# Side-chain swaps in a nanobody modeled against a serine/threonine kinase

Target, a non-specific serine/threonine protein kinase from Euteleostomi: MVSFPEGTGTFGRVHLVKDKTAEHFFALKVMSIPEVIRLKQEQHVQNEKGILQEVTHPFVVQLFWTCHDDRFLYMLMEFVPGGELFTYLRNRGCFPSATGLFYTAEIVCAIEHLHAKGIVYRDLKPENILLDRDGHIKLTDFGFAKKLVDRFPPFFDDNPFGIYQKILAGKIDFPRHLDFGAKDLIRKLLVVDRTRRLGNMKNGAEDVKRHRWFRGVDWDAVPQRKLKPPIVPKLTGDGDTSNFETYPENEWDEAPPVSEKDLEIFKNF

Starting nanobody (VHH): QVQLVESGGGLVQAGGSLRLSCAASGSTSNIILRGWYRQAPGKQRELVAAIIRNGNTFYADSVKGRFTLSRDNAKNTVYLQMNSLKPEDTAVYYCNVLASREYWGQGTQVTVSS

Predicted structure:
């Protein structure tokens, strides 16, 4: 069992737990209840649980179960060994057009699925996208995701610019060699008025999928994991965590007993 | 710091039983997971059974129905009752504790003869 860092803004620890039958590993996220409360993260944690319970998709990290005791919250999740897409992007500066097309297509399918369930994923960035053992994506960190009650939600409620720009261009300026179709897609996703932004209009995800840059993409094959991943993570064995930064071990802070009122916040966790 | 003391291993005939014990001492109040791993010669270490601080348990499929993990919180001890032992259960069994960091016992040999 090993610990490795969580995504931005998290306060939990994730531990690798090996399953016997398939040499598959799980991620056990452990969060101190006093620390969650001290940092005012109660809603963030409940929101992540609530969203992930409703979602089963090839490109979204799977939540298997949650539980708690009088001190800790626990989430058992799929272990995704390939590391953050951010690391691969940072090491390369930007992706070739075909590589960017692959990741963007998988992201679009994941976002389409979430939108069909009324969920907006509002913290879409390369740090929140992991690669599985085969090189396909998994979206993680749903603390900022939101289930909408409005019957007419935008497909992209927040500006999705960061992920598409970083995948396609590496930074805000376009390289001279960047494919024209990719530039046009990025510009349409950058439209400040979100009611005119591509993907947020009447046809939702279909408008994004029909963009010229995706010409030739078999949209039925994408969620079936049939497209060939351009980067396959280097794994040296079961439970390989070399694609993740290790954190120094710190003792859990001592805390007074959690009050019954505060435990009630998490009674269904 | 957590210290672990294992006991209960040995040689047994197939179909027999053994009970492993792992006593924890030191800073035990924040232990979140306790359990047993095993490692056969030439193989990777694998999870056998684990118990979360809240009492929930996991078992490897290969041992479900035969092995039972229990604990005594007053003694800071976990027990692995191993029944209907098979030769393929032969391994070094390691107590494992997860708190702020991971701690391991010294390992105890379990040998199941046919």
């Amino acid at each position: 069992m090993v610990s490795f860092p969580e995504g931005t803004g998290t306060f939990g620890r994730v531990h690798l737990v090996k399953d016997k039958t398939a040499e598959h590993f799980f991620a056990l996220k452990v969060m101190s209840i006093p620390e969650v409360i001290r940092l005012k993260q109660e809603q963030h944690v409940q929101n992540e649980k609530g969203i992930l319970q409703e979602v089963t998709h090839p490109f979204v990290v799977q939540l298997f179960w949650t539980c708690h005791d009088d001190r800790f919250l626990y989430m058992l999740m799929e272990f995704v060994p390939g590391g953050e897409l951010f690391t691969y992007l940072r090491n390369r500066g930007c992706f070739p057009s075909a590589t960017g097309l692959f990741y963007t297509a998988e992201i679009v399918c994941a976002i389409e699925h979430l939108h069909a369930k009324g969920i907006v994923y509002r913290d879409l960035k390369p740090e929140n996208i992991l690669l599985d053992r085969d090189g396909h994506i998994k979206l993680t960190d749903f603390g900022f995701a939101k289930k909408l009650v409005d019957r007419f939600p935008p497909f992209f409620d927040d500006n999705p610019f960061g992920i598409y720009q970083k995948i396609l261009a590496g930074k805000i300026d376009f390289p001279r060699h960047l494919d024209f179709g990719a530039k046009d897609l990025i510009r349409k996703l950058l439209v400040v008025d979100r009611t005119r932004r591509l993907g947020n209009m009447k046809n939702g995800a279909e408008d994004v999928k029909r963009h010229r840059w995706f010409r030739g993409v078999d949209w039925d094959a994408v969620p079936q994991r049939k497209l060939k991943p351009p980067i396959v993570p280097k794994l040296t064995g079961d439970g390989d965590t070399s694609n993740f930064e290790t954190y120094p071990e710190n003792e859990w802070d001592e805390a007074p007993p959690v009050s019954e009122k505060d435990l009630e916040i998490f009674k269904n966790f | 710091q957590v210290q672990l003391v294992e006991s209960g291993g040995g040689l047994v005939q197939a179909g027999g039983s053994l009970r492993l014990s792992c006593a924890a001492s030191g800073s035990t109040s924040n232990i979140i997971l306790r359990g047993w791993y095993r490692q056969a010669p030439g193989k990777q270490r694998e999870l056998v059974a684990a118990i979360i601080r809240n009492g929930n348990t996991f078992y490897a499929d290969s041992v479900k129905g035969r092995f039972t993990l229990s604990r005594d919180n007053a003694k800071n001890t976990v027990y692995l009752q191993m029944n209907s032992l098979k030769p393929e259960d032969t391994a070094v069994y390691y107590c494992n504790v997860l708190a702020s960091r991971e701690y391991w016992g010294q390992g105890t040999q379990v040998t199941v003869s046919s």

The site combines strand residues of the target, including H15, V30, W65, F72 and Y74, with loop residues: M1, K20, D69 to R71, and the acidic stretch from E249 to E254.

All complexes are computed, and the binding outcomes drawn from them are predictions, not measurements. Numbering is sequential along each chain, not by an antibody scheme. Each swap changes the nanobody and is compared with the template, the best design so far.

## E102I

E102I ranks far lower than the starting design. In CDR3, E102 rests against target M1, whereas the isoleucine variant has no reliably modeled pose. Losing a polar, charged group may matter, but the M1 contact alone does not explain so large a drop.

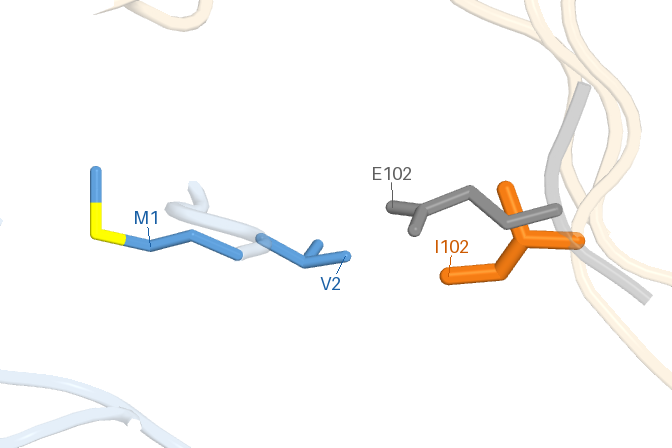
E102I beside target M1 and V2, with the old side chain gray, the new one orange and target residues blue. In every panel, a dashed line is a polar contact in that particular model; the text goes by what most predictions agree on, which may be fewer bonds.

## F58L

F58L ranks level with the template and is not kept. The CDR2 phenylalanine lies against target W65, while leucine finds no lasting partner. Framework D61 also loses its packing and salt bridge with target K20, so these interactions appear dispensable.

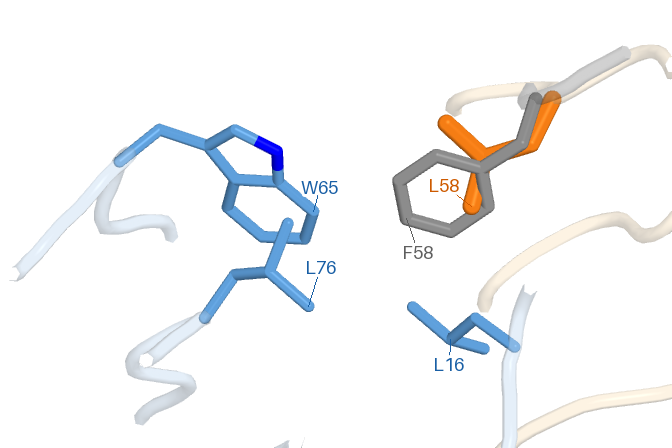
F58L with target L16, W65 and L76.

## R53S

R53S is expected to reduce affinity sharply. R53, in CDR2, packs against target D69, R71 and F72 and forms salt bridges with D69 and D70. Serine is short and neutral, probably unable to replace either role, and the complex is no longer modeled with confidence.

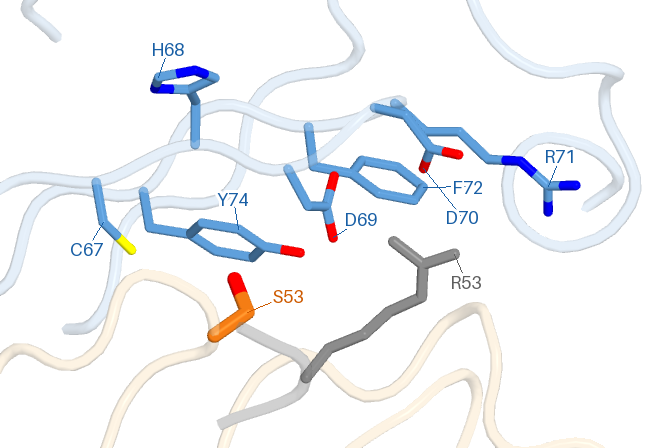
R53S with target C67 to F72 and Y74.

## R53L

R53L also ranks lower. The nanobody adopts a different pose, with leucine against target K18, D19 and F26 instead of the D69 loop. A nonpolar side chain cannot pair with aspartates, which may be why the original arrangement is lost.

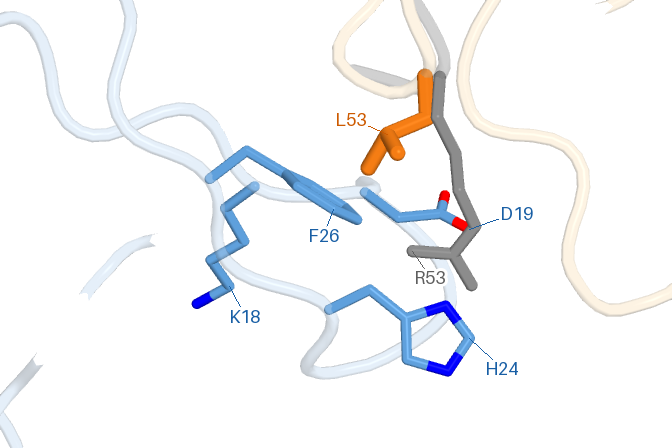
R53L with target K18, D19, H24 and F26, the template laid onto the variant's pose.

## I32M

With I32M, the design ranks much lower. I32 of CDR1 sits against a hydrophobic patch formed by target V30, F72 and Y74. Methionine is also nonpolar but gives no dependable pose, suggesting that the patch prefers a compact, branched shape to a long, flexible one.

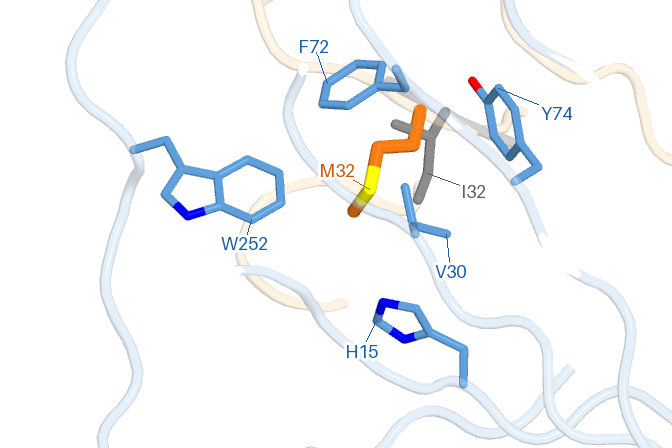
I32M with target H15, V30, F72, Y74 and W252.

## L98S

L98S leaves the ranking essentially unchanged, and the template stands. Leucine in CDR3 packs against target M1 and H15, which serine only grazes. Nanobody I32 now reaches H15 and R101 gains a salt bridge with target E251, while the one between D61 and target K20 disappears. These shifts may offset one another.

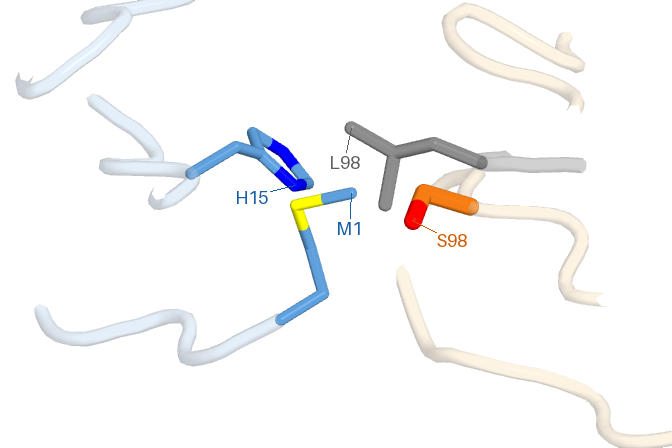
L98S with target M1 and H15.

## A99L

A99L is expected to enhance affinity and becomes the template. The CDR3 alanine only brushes target W252. Leucine packs against target E251, and its backbone hydrogen-bonds to W252, while neighboring S100 gives up its bond to the W252 backbone. The larger side chain plausibly seats CDR3 more snugly on this loop.

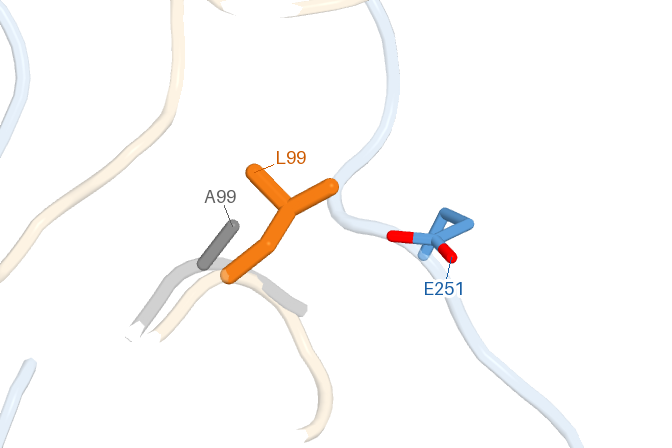
A99L with target E251.

## S100L

S100L ranks below the new template. Serine in CDR3 packs against target E251 and hydrogen-bonds to it and to the backbone of N250. Leucine, lacking a hydroxyl, lies against W252 instead, and E251 also loses its packing with nanobody L99 and its hydrogen bond with Y103. The new nonpolar contact apparently cannot repay the disrupted network.

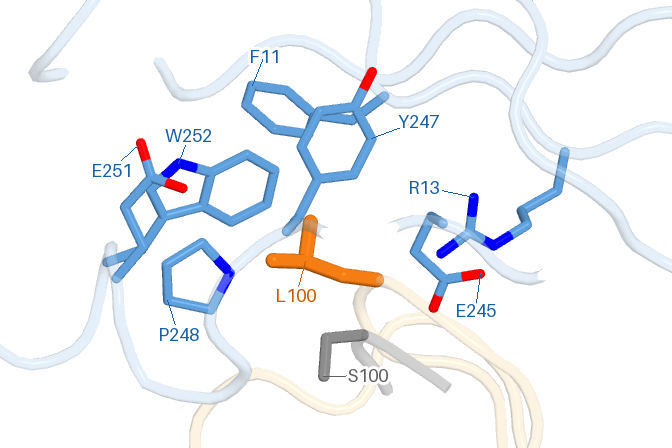
S100L with nearby target residues, including Y247, P248, E251 and W252.

## R53K

A large reduction in affinity is expected for R53K. Lysine keeps the positive charge that arginine presents to target D69 and D70, yet no trustworthy pose emerges. Together with serine and leucine, this suggests a need for arginine's reach and flat guanidinium group, which can bridge carboxylates while packing against neighbors.

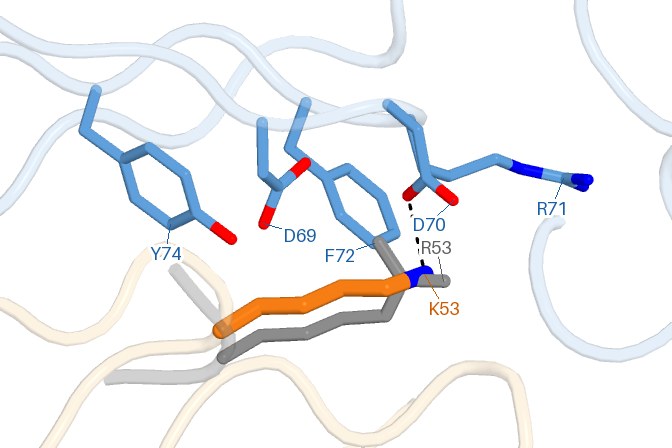
R53K with target D69, D70, R71, F72 and Y74.

## I52T

I52T ranks far below the template. I52, in CDR2, contacts the aromatic target residues W65 and Y74. Threonine keeps the branching but is smaller and polar, probably a poor match for these rings, and the nanobody's placement becomes uncertain.

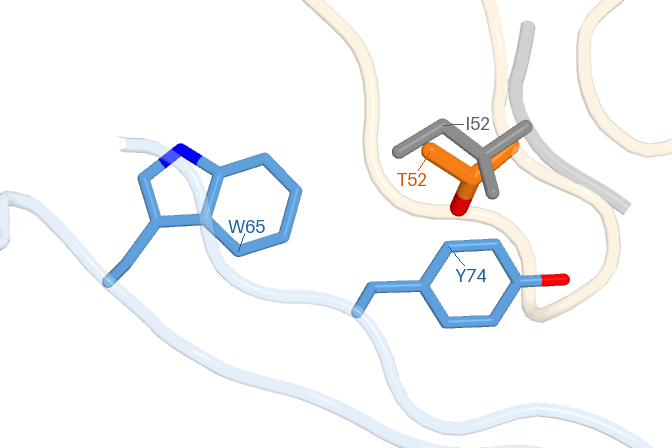
I52T with target W65 and Y74.

## I52Q

I52Q likewise ranks much lower, with no convincing pose. Glutamine is longer than threonine but brings an amide to where isoleucine meets target W65 and Y74. The shared result points to polarity, more than size, as the likely problem.

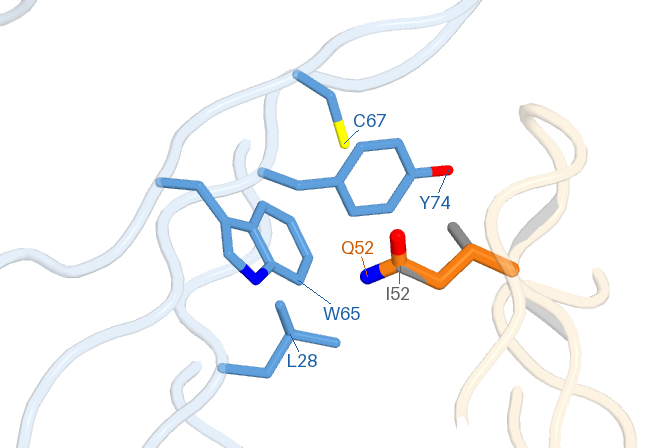
I52Q with target L28, W65, C67 and Y74, the variant laid onto the template's pose.

## N54D

N54D is expected to reduce affinity greatly. The CDR2 asparagine lies against target D69, and aspartate yields no reliable complex. The two side chains are nearly identical in shape, so repulsion from target D69 and D70 is a reasonable explanation.

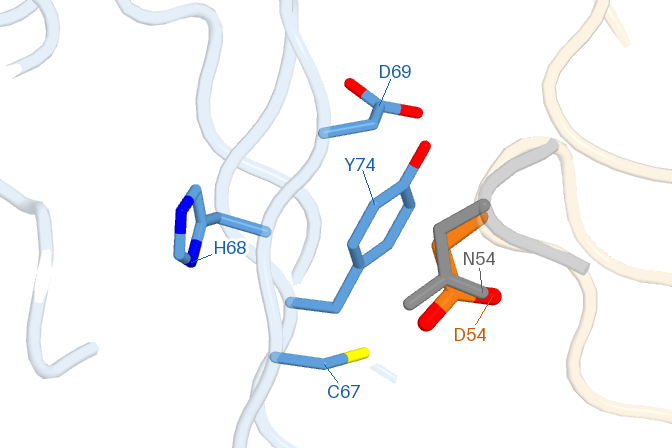
N54D with target C67, H68, D69 and Y74.

## I52L

I52L ranks higher and joins A99L in the template. Isoleucine contacts target W65 and Y74, whereas leucine retains only Y74, so the contacts do not explain the gain. Unlike threonine and glutamine, leucine keeps the position nonpolar, and its different branch point may fit more comfortably.

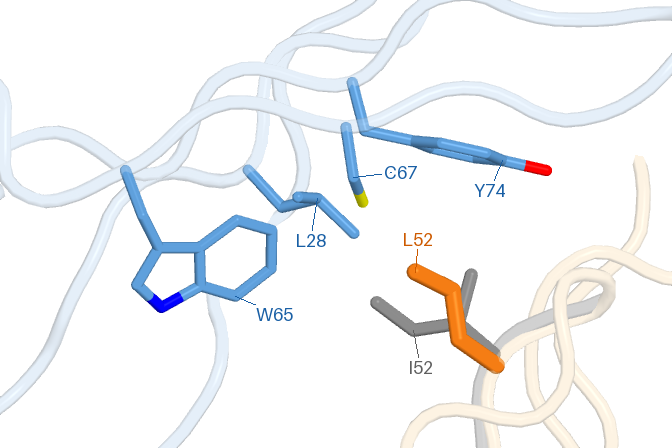
I52L with target L28, W65, C67 and Y74.

## L99G

L99G is expected to reduce affinity. Leucine's packing against target E251 gives way to glancing contacts with H15 and W252, although nanobody S100 regains its hydrogen bond to the W252 backbone. Glycine may leave CDR3 too flexible and the interface underfilled.

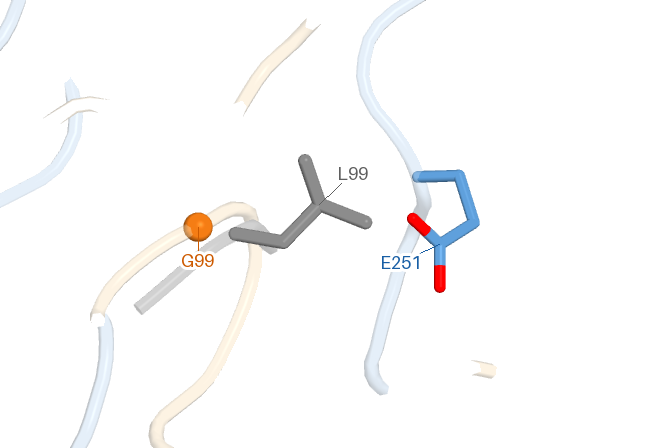
L99G with target E251.

## L99V

L99V ranks about the same as the template, so leucine stays. Valine lacks the packing against target E251, but its backbone hydrogen-bonds to W252. That packing therefore seems optional, and the series suggests that a branched nonpolar side chain serves better here than alanine or glycine.

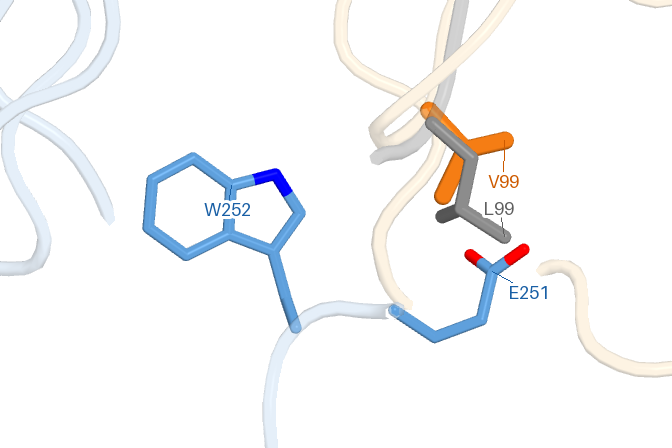
L99V with target E251 and W252.

## What the target favors

The best design, I52L/A99L, ranks far higher than the start, and its interface is predicted with moderate confidence.

Its sequence is: QVQLVESGGGLVQAGGSLRLSCAASGSTSNIILRGWYRQAPGKQRELVAAILRNGNTFYADSVKGRFTLSRDNAKNTVYLQMNSLKPEDTAVYYCNVLLSREYWGQGTQVTVSS

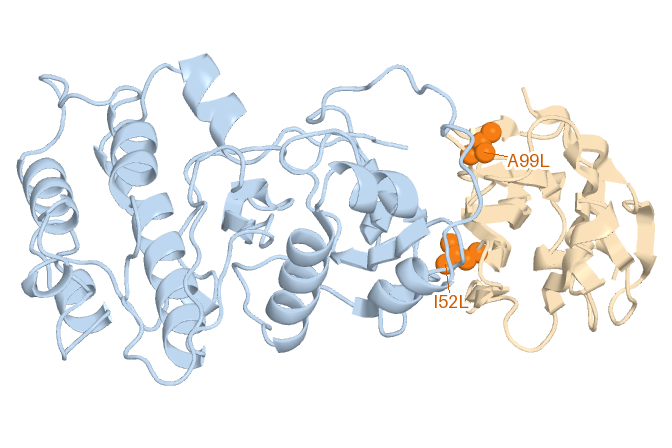
The whole complex, with the target pale blue, the nanobody pale orange and the swapped side chains as orange spheres.

On the target's strands, the predictions favor branched nonpolar side chains from the nanobody: isoleucine at 32 against target V30, F72 and Y74, and leucine at 52 against Y74. Methionine at 32 and polar residues at 52 are best avoided.

At the target's D69 and D70, they favor arginine at nanobody position 53, where even lysine is no substitute, and neutral asparagine over aspartate at 54.

Along the target loop around E251, they favor leucine or valine at nanobody position 99, with a small hydrogen-bonding serine at 100. Positions 58 and 98 each tolerate a smaller residue. Glycine at 99, leucine at 100 and isoleucine in place of E102 are all expected to reduce affinity.